# Interface substitutions in an antibody Fv against UPF0235 protein GF368_00530

The target is UPF0235 protein GF368_00530.

Target sequence: MSEIKPLQNGIMVTIKVKPNSPKFKIEREKNRIIVNCQSPPEDNQANKEIIKELENLTRRKVKIVRGLTSKKKSIIIHNITEKEFEELIS

Starting Fv sequence: VH: QVQLVQSGAEVKKPGASVKVSCKASGYTDTDYLMNWVRQAPGQGLEWMGDILRADPETQYDKKFQGRVTMTRDTSISTAYMELSRLRSDDTAVYYCARQPPGSVLDASLDVWGQGTTVTVSS VL: DIQMTQSPSFLSASVGDRVTITCRASQGRSYFLAWYQQKPEKAPKRLIYARSSLASGVPSRFSGSGSGTEFTLTISSLQPEDFATYYCQQHGDDLITFGQGTKLEIK

Structure prediction before any mutation:
């Protein structure tokens, strides 16, 4: 899957964010990873929700490295493998 | 203590290239962006681009697209900025600056190198 | 392309004055605004990040505020070491844009 790239000590994940959703949810749509956020996009609200929810899911450090103001984001999740992450979101 | 130490001043002729280095110490995290910012004499700050340490993915300001290349060598904790086809208006102080890891949501430049003066003259 | 316009470009003030510098984005919503101080022949130093958070080691007389497209840096009581050039910086669409600078000089 091209949306998840292994790194030396973690993974980099490309996601598309849908803000203002009724519930937080991670979906697969073809070759995309869609993150539905309850928060609006303004004032970092969606970004904070994404970090919180992904850290809760993975129990790893999560950082947004690109796309802070974009619906398309690049995220690093530390100390986890591609396979482990795929299992958590299946 | 986090430090960014840059290579020394350069004098170049028009048409040449310059490659500035920026050695980082005091942190090991790979999710930092290293940014390059320049300042012409008497002028303001001008962002040139960035490179992610974990993956050599770059972003360049469109003004420099095609003339700038940013690279890094993680084994020696060093980032590089190379500017080609130099013109006299590329005379400036060139800074590297770090975007902090634990505050991915602040998008600011917390540590700066001391600057490298590049002079382009005929 | 987003432009950041600082106002004023030049400010003359006395020690003890309260000064305010304004930064305005030409478009969009600027969530990630920072302020930097630069003295002659020195690298910039971060003062404020995330619009209003004070950077470590920065005196509390500096404060940042604002939202949307308009942001301010305030120095509540100007000190001799505060005479410098000040820059705002925003981050949007993975691009960093600086304001043109405000030179603060002694009156």
């Amino acid at each position: 899957m091209s949306e998840i790239k292994p790194l030396q000590n973690g993974i980099m994940v490309t996601i598309k964010v849908k803000p203002n959703s009724p519930k937080f949810k991670i979906e697969r749509e073809k070759n995309r990873i869609i993150v539905n956020c309850q928060s609006p996009p303004e004032d970092n609200q969606a970004n904070k929700e994404i970090i919180k929810e992904l850290e809760n899911l993975t129990r790893r450090k999560v950082k947004i490295v690109r796309g802070l103001t974009s619906k398309k984001k690049s995220i690093i999740i530390h100390n986890i493998t591609e396979k482990e992450f795929e299992e958590l979101i299946s | 203590q986090v430090q960014l130490v840059q290579s020394g001043a350069e004098v170049k002729k028009p048409g040449a290239s310059v490659k500035v280095s920026c050695k980082a110490s005091g942190y090991t995290d790979t999710d930092y962006l290293m940014n390059w910012v320049r300042q012409a004499p008497g002028q303001g700050l001008e962002w040139m681009g960035d490179i992610l340490r974990a993956d050599p993915e770059t972003q360049y300001d469109k003004k420099f697209q095609g003339r700038v290349t940013m690279t890094r060598d993680t084994s020696i904790s060093t980032a590089y900025m190379e500017l080609s086809r130099l013109r006299s208006d590329d005379t400036a102080v060139y800074y590297c600056a770090r975007q902090p890891p634990g505050s991915v949501l602040d998008a600011s430049l917390d540590v700066w190198g001391q600057g490298t003066t590049v002079t382009v003259s005929s | 392309d987003i432009q950041m316009t600082q106002s004023p470009s030049f400010l003359s003030a006395s020690v003890g004055d309260r000064v305010t510098i304004t930064c305005r984005a030409s478009q969009g919503r600027s969530y990630f605004l920072a302020w930097y101080q630069q003295k002659p022949e020195k690298a910039p130093k971060r003062l404020i990040y995330a619009r209003s958070s004070l950077a470590s080691g920065v005196p509390s007389r500096f404060s940042g505020s604002g939202s949307g497209t308009e942001f301010t840096l305030t120095i509540s009581s100007l000190q001799p070491e505060d005479f410098a050039t000040y820059y705002c910086q925003q981050h949007g669409d993975d691009l960093i844009t600086f304001g043109q600078g405000t030179k603060l000089e002694i009156k």

All structures are computed, and the effects on binding are estimated from them without experimental testing.

## CDR-H2 and the neighboring loops

Changing heavy-chain Thr58 to Tyr (numbered sequentially along each chain) is predicted to diminish binding. Either side chain only grazes target Arg66. Elsewhere in CDR-H2, Leu52 gains packing against target Met12, but Asp55 loses its salt bridge to target Lys5, so the cost may be indirect. The starting Fv remains the incumbent, the best design so far.

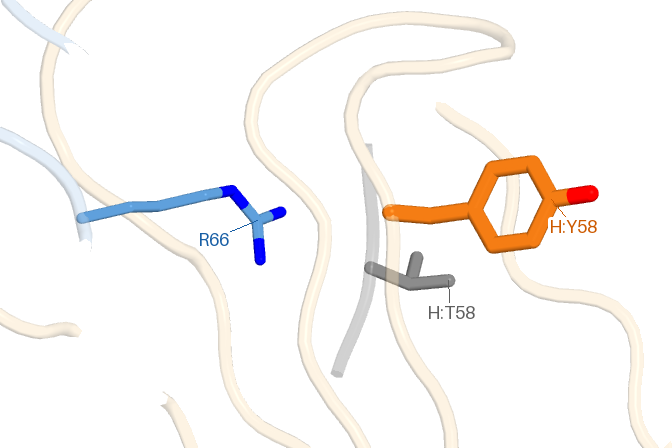
Heavy-chain Thr58 to Tyr beside target Arg66, with the old side chain gray, the new one orange and the target blue. Throughout, dashed lines are the polar contacts of just the one model drawn; the text counts only contacts that most of the models share.

Combining heavy-chain Leu52 to Gln and Val104 to Tyr with light-chain Arg29 to Tyr and Gly92 to Thr is predicted to impair binding severely. In the incumbent, heavy-chain Leu52 rests on target Val65, a hydrophobic strand residue that may suit a polar amide poorly. The variant cannot be placed reliably on the target, however, so the cause is unresolved. The incumbent stays.

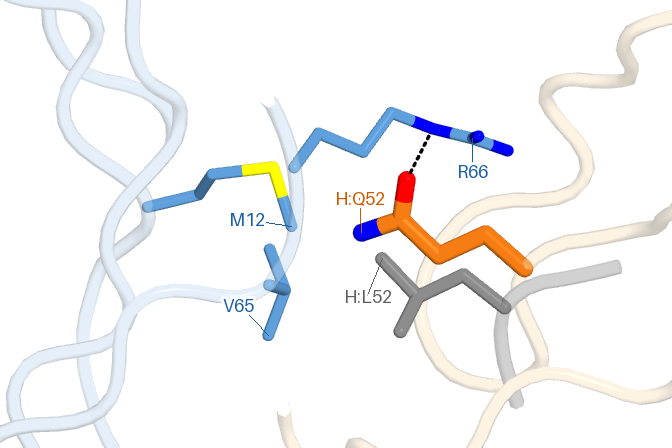
Heavy-chain Leu52 to Gln, with target Met12, Val65 and Arg66.

A design with heavy-chain Leu52 to Arg and Pro101 to Leu, plus light-chain Tyr31 to Phe and Gly92 to Asp, is predicted to diminish binding sharply and is dropped. Its binding geometry is also uncertain. Like the preceding design, it makes heavy-chain position 52 polar and adds a side chain at light-chain position 92, near target Thr69, which leaves both changes under suspicion.

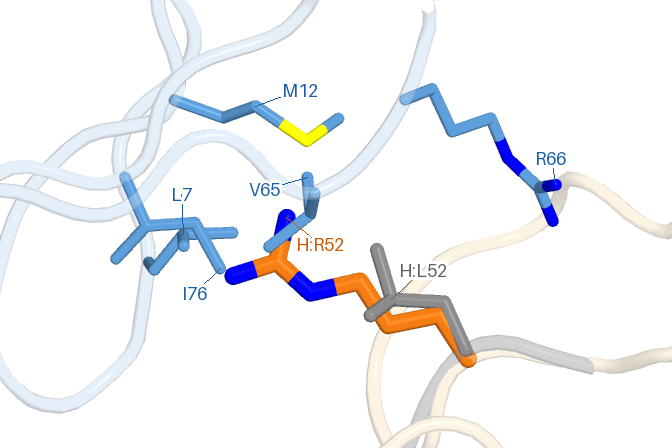
Heavy-chain Leu52 to Arg, overlaid on the earlier pose, with target Leu7, Met12, Val65, Arg66 and Ile76.

## CDR-H3 at the target strand

On its own, heavy-chain Pro101 to Leu is predicted to improve binding. Proline hardly reaches target Lys63, whereas leucine packs against both Lys63 and Val65. Covering the valine and the aliphatic part of the lysine plausibly outweighs the loss of a backbone hydrogen bond between heavy-chain Glu57 and target Arg66. This design becomes the incumbent, showing that an unfavorable combination can conceal a useful substitution.

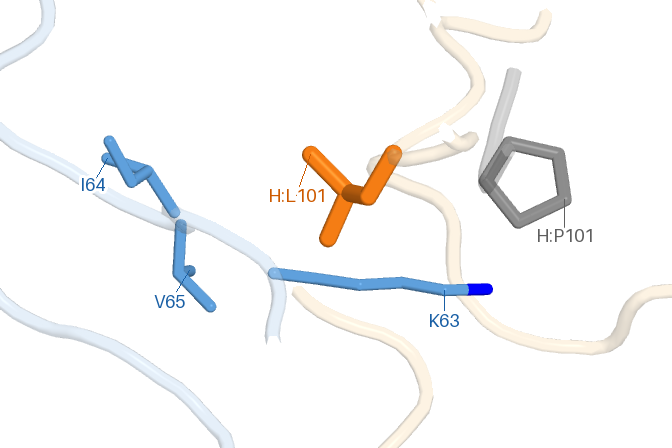
Heavy-chain Pro101 to Leu, with target Lys63, Ile64 and Val65.

## The light-chain loops and CDR-H1

Light-chain Arg51 to Ala and Leu95 to Val together are predicted to leave binding essentially unchanged. Alanine removes the CDR-L2 salt bridge to target Asp43, and light-chain position 95 has no persistent contact in either form. The bridge appears dispensable, perhaps because water competes well for its charges. Neither substitution is retained.

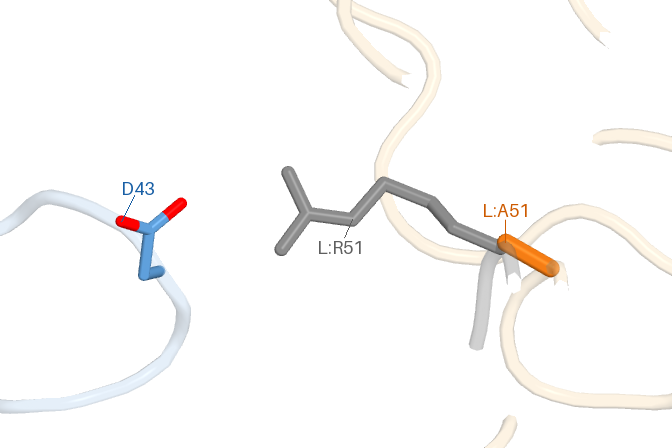
Light-chain Arg51 to Ala beside target Asp43.

Pairing heavy-chain Asp31 to Ile with light-chain His91 to Asn is predicted to impair binding. Isoleucine still touches target Lys63 but cannot reproduce the aspartate's salt bridge to it or its hydrogen bond to target His78. Asparagine gives up the histidine's packing against target Leu68, while a backbone hydrogen bond to target Thr69 shifts from light-chain Asp93 to Gly92. Either substitution could be responsible, and the incumbent stands.

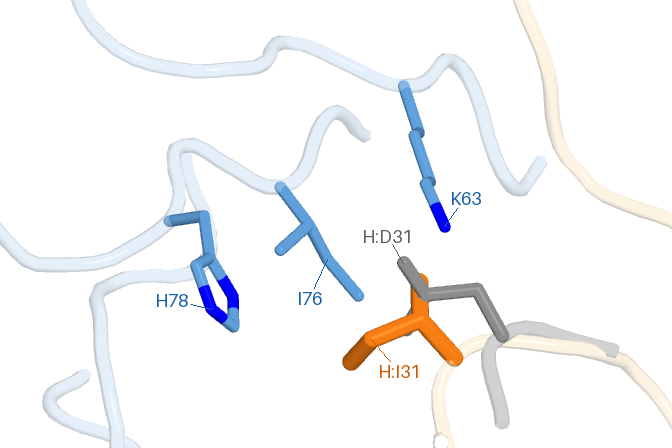
Heavy-chain Asp31 to Ile, with target Lys63, Ile76 and His78.

The single substitution of light-chain Tyr31 to Lys is predicted to diminish binding. Tyrosine lies against target loop residues Asp43 and Asn44, while lysine finds no stable partner despite the nearby acid. Heavy-chain Gln59 also loses contact with target Arg66. A complementary charge alone seems unable to replace the ring's packing, and tyrosine is kept.

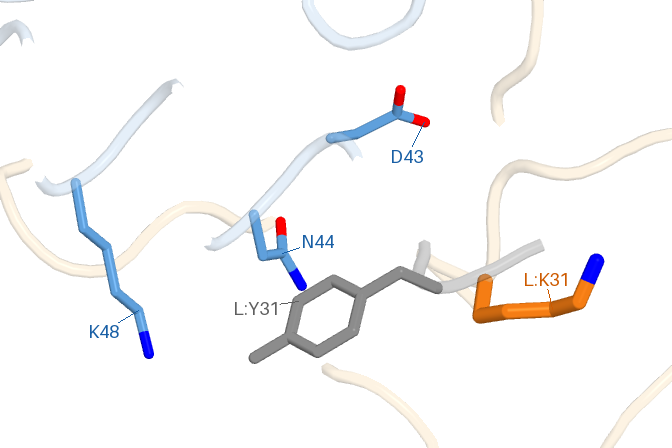
Light-chain Tyr31 to Lys, with target Asp43, Asn44 and Lys48.

With heavy-chain Leu105 to Gly and light-chain Tyr31 to Arg, Asp93 to Ser and Leu95 to Val, predicted binding stays about level. Glycine forfeits packing against target Asn44, Asn47 and Ile51. Arginine, unlike lysine, maintains contact with target Asp43, serine preserves the backbone hydrogen bond to target Thr69, and valine remains disengaged. The contacts do not explain why the lost packing is tolerated. The incumbent is unchanged.

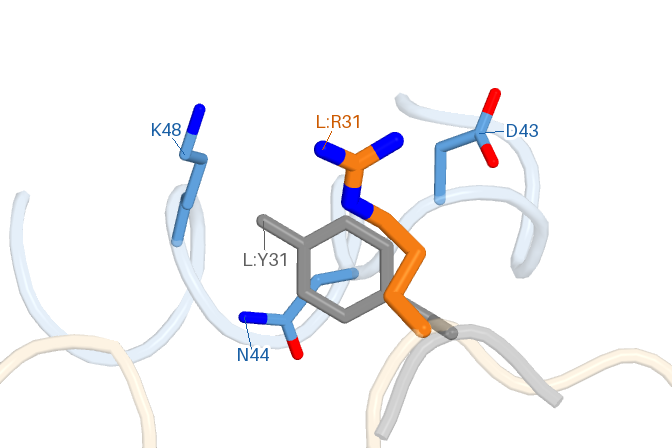
Light-chain Tyr31 to Arg, with target Asp43, Asn44 and Lys48.

Heavy-chain Asp29 to Trp and Leu33 to Gln, together with light-chain Arg51 to Tyr and Asp93 to His, are predicted to impair binding greatly. In the incumbent, heavy-chain Asp29 pairs with target Lys63, and light-chain Arg51 with target Asp43. Removing both binder charges may contribute, but no dependable model of the new complex is available to show this. The design is set aside.

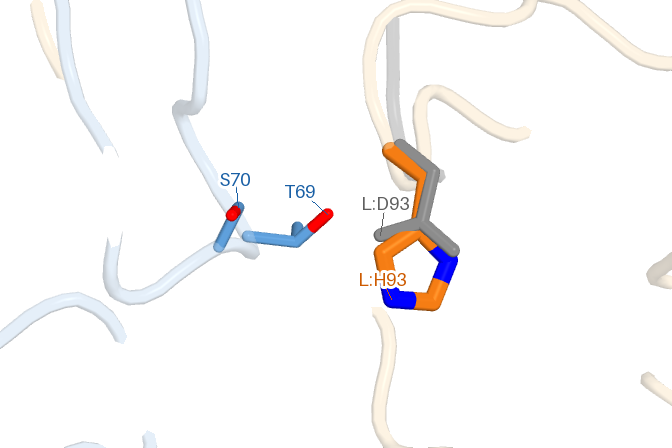
Light-chain Asp93 to His, with target Thr69 and Ser70.

## The surface between the target helix and strand

Heavy-chain Gly102 to Tyr with Val104 to Gly is predicted to boost binding. The original glycine only brushes target Lys63. Tyrosine spans the target's helix, strand and loops, packing against Asn44, Asn47, Ile64 and Leu68, hydrogen bonding to Asn44 and pairing its backbone with that of Ile64. Heavy-chain Ser103 also gains contact with target Lys63. The tyrosine probably supplies much of the gain, although the new glycine, which makes little contact itself, may help CDR-H3 accommodate it. Both enter the incumbent.

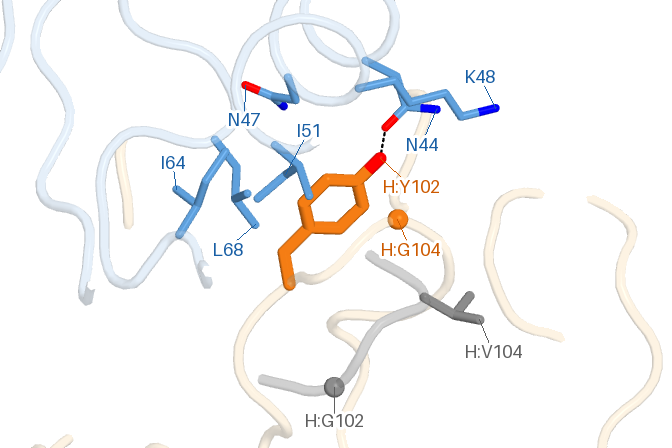
Heavy-chain Gly102 to Tyr and Val104 to Gly, with the old binder overlaid on the new pose beside target Asn44, Asn47, Lys48, Ile51, Ile64 and Leu68.

Introducing heavy-chain Leu52 to Phe and Ser103 to Asp alongside light-chain Phe32 to Tyr and His91 to Tyr is predicted to improve binding. Heavy-chain Phe52 retains contact with target Val65 and reaches Ile76, which heavy-chain Leu101 now also meets. Light-chain Tyr32 preserves packing against target Asn44, Leu68 and Thr69 and adds a hydrogen bond to Asn47. Contacts at the other two substituted positions change little.

Heavy-chain Glu57 loses its salt bridge to target Arg66, and light-chain Gly92 replaces Asp93 as the backbone partner of target Thr69. Broader hydrophobic coverage and the added hydrogen bond are plausible reasons for the gain, though neither is isolated. All four substitutions are carried forward.

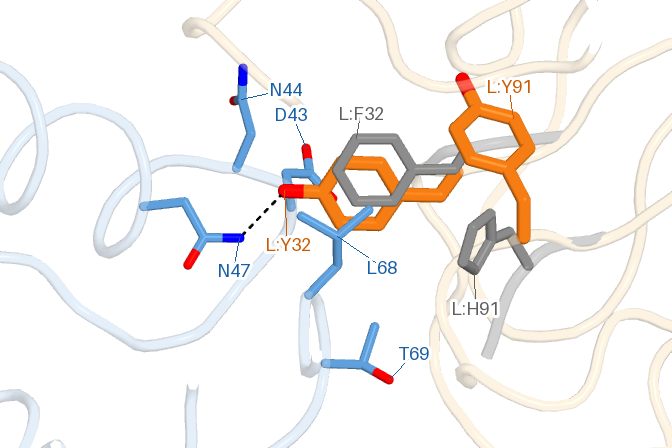
Light-chain Phe32 to Tyr and His91 to Tyr, with target Asp43, Asn44, Asn47, Leu68 and Thr69.

## CDR-H2 and the loops around target Asn44

A design carrying heavy-chain Asp50 to Gln, Gln59 to Arg and Gly104 to His, with light-chain Arg51 to His, is predicted to diminish binding markedly. Heavy-chain Gln50 offers target Arg66 a hydrogen bond in place of a salt bridge, and heavy-chain Arg59 puts a positive charge beside it. This probably worsens the electrostatics, even though heavy-chain Glu57 regains its bridge. Heavy-chain His104 makes only glancing contact, and the light-chain bridge to target Asp43 disappears. The incumbent holds.

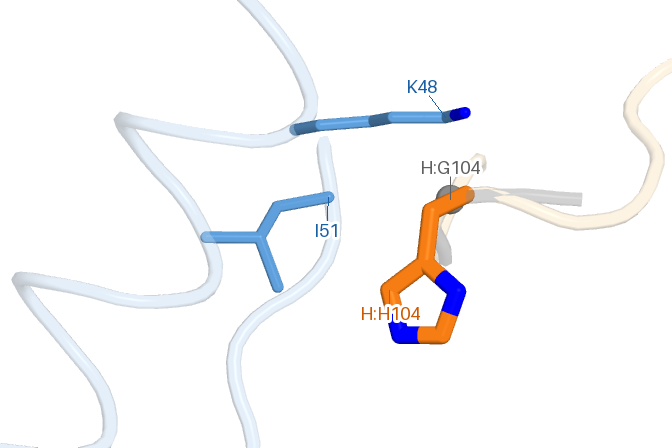
Heavy-chain Gly104 to His, with target Lys48 and Ile51.

Changing heavy-chain Asp50 to Glu and Tyr102 to Trp is predicted to impair binding. Glutamate keeps the salt bridge to target Arg66, and tryptophan keeps the tyrosine's packing and backbone pairing but loses its hydrogen bond to target Asn44. That loss is a likely cause, although the longer acid may also fit less well. Neither is adopted.

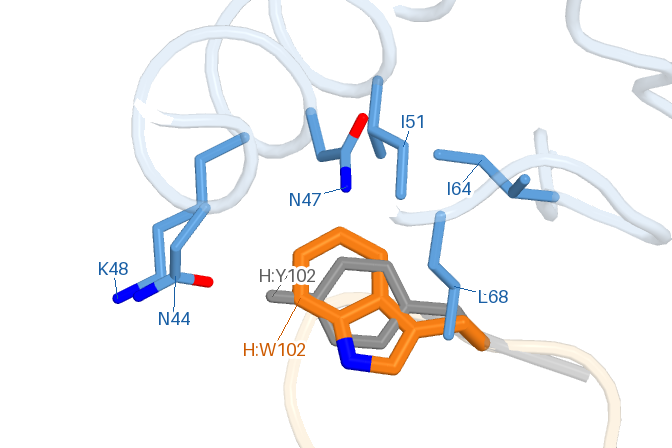
Heavy-chain Tyr102 to Trp, with target Asn44, Asn47, Lys48, Ile51, Ile64 and Leu68.

Heavy-chain Pro56 to Trp, combined with light-chain Tyr31 to Arg, Tyr32 to Trp and Gly92 to Trp, is predicted to diminish binding steeply. The three light-chain positions still touch the target but lose their hydrogen bonds to its Asn44, Asn47 and Thr69, respectively. New contacts, including heavy-chain Trp56 against target Met12 and a backbone hydrogen bond between light-chain Asp93 and target Thr69, apparently cannot compensate. The incumbent is retained.

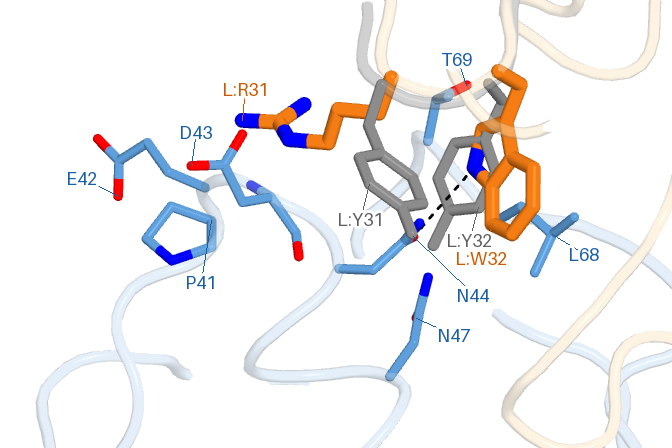
Light-chain Tyr32 to Trp and Tyr31 to Arg, with target residues including Asp43, Asn44, Asn47, Leu68 and Thr69.

Together, heavy-chain Ala54 to Phe and light-chain Arg51 to Asn are predicted to impair binding strongly, and both are discarded. Phenylalanine reaches target Leu7 and heavy-chain Asp55 meets target Met12, but heavy-chain Leu101 loses target Ile76. Asparagine removes the bridge to target Asp43. Because that loss is tolerated with alanine in an earlier design, crowding by the new ring is a plausible explanation, though an effect specific to asparagine remains possible.

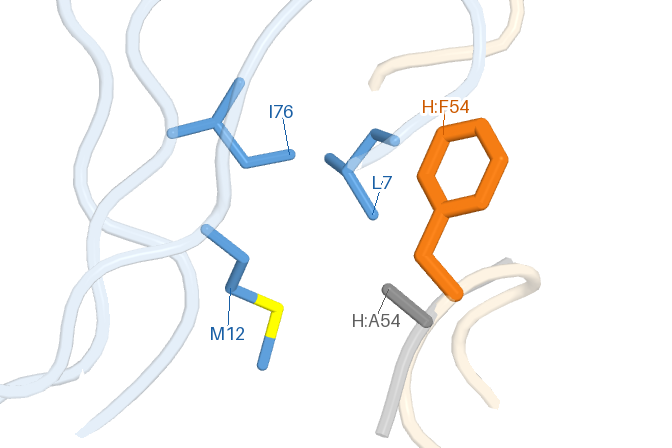
Heavy-chain Ala54 to Phe, with target Leu7, Met12 and Ile76.

The combination of heavy-chain Pro56 to Gln and Tyr102 to Met is predicted to diminish binding greatly. Neither proline nor glutamine engages the target consistently. Methionine retains contact with target Ile64 and Leu68 but loses the packing against helix residues Asn47 and Ile51 and the hydrogen bond to Asn44. Heavy-chain Gly104 and light-chain Tyr32 form new hydrogen bonds to that asparagine without rescuing the design, suggesting that the ring's packing matters too. The incumbent stays.

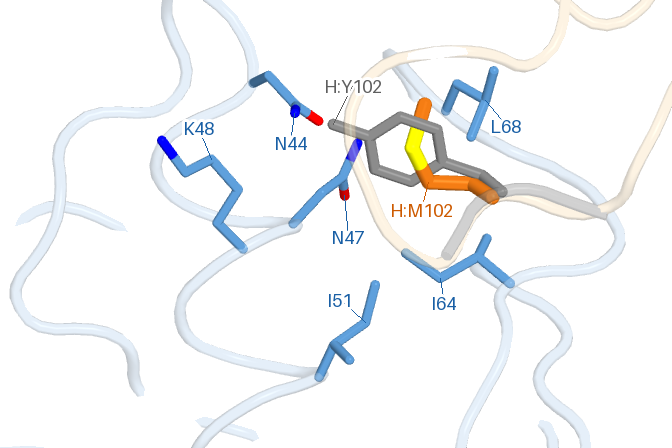
Heavy-chain Tyr102 to Met, with target Asn44, Asn47, Lys48, Ile51, Ile64 and Leu68.

## The whole interface

The best design carries heavy-chain Leu52 to Phe, Pro101 to Leu, Gly102 to Tyr, Ser103 to Asp and Val104 to Gly, with light-chain Phe32 to Tyr and His91 to Tyr. This set is predicted to boost binding greatly over the starting Fv, and its interface is modeled with confidence.

Final Fv sequence: VH: QVQLVQSGAEVKKPGASVKVSCKASGYTDTDYLMNWVRQAPGQGLEWMGDIFRADPETQYDKKFQGRVTMTRDTSISTAYMELSRLRSDDTAVYYCARQPLYDGLDASLDVWGQGTTVTVSS VL: DIQMTQSPSFLSASVGDRVTITCRASQGRSYYLAWYQQKPEKAPKRLIYARSSLASGVPSRFSGSGSGTEFTLTISSLQPEDFATYYCQQYGDDLITFGQGTKLEIK

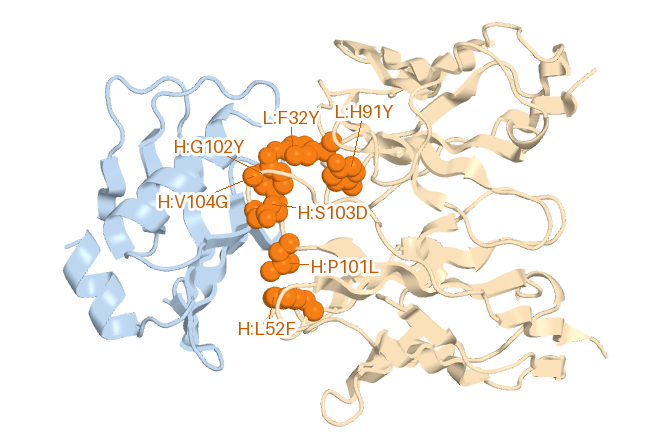
The final complex, with the target pale blue, the binder pale orange and side chains that differ from the start as orange spheres.

The predictions favor hydrophobic coverage of target Val65 and Ile76 by heavy-chain Phe52 and Leu101, flanked by acids: heavy-chain Asp31, Asp50 and Asp55 face target Lys63, Arg66 and Lys5, respectively. Around target Asn44, Asn47 and Leu68, they favor tyrosines that both pack and hydrogen bond, at heavy-chain position 102 and light-chain positions 31 and 32. Light-chain Gly92 meets target Thr69 through its backbone, while the salt bridge to target Asp43 appears optional.

The predictions disfavor tyrosine at heavy-chain position 58 and lysine at light-chain position 31. Less certainly, because the evidence comes from combined substitutions, they argue against polar residues at heavy-chain position 52, bulk at heavy-chain position 54, positive charge beside target Arg66, and replacement of heavy-chain Tyr102 or light-chain Gly92.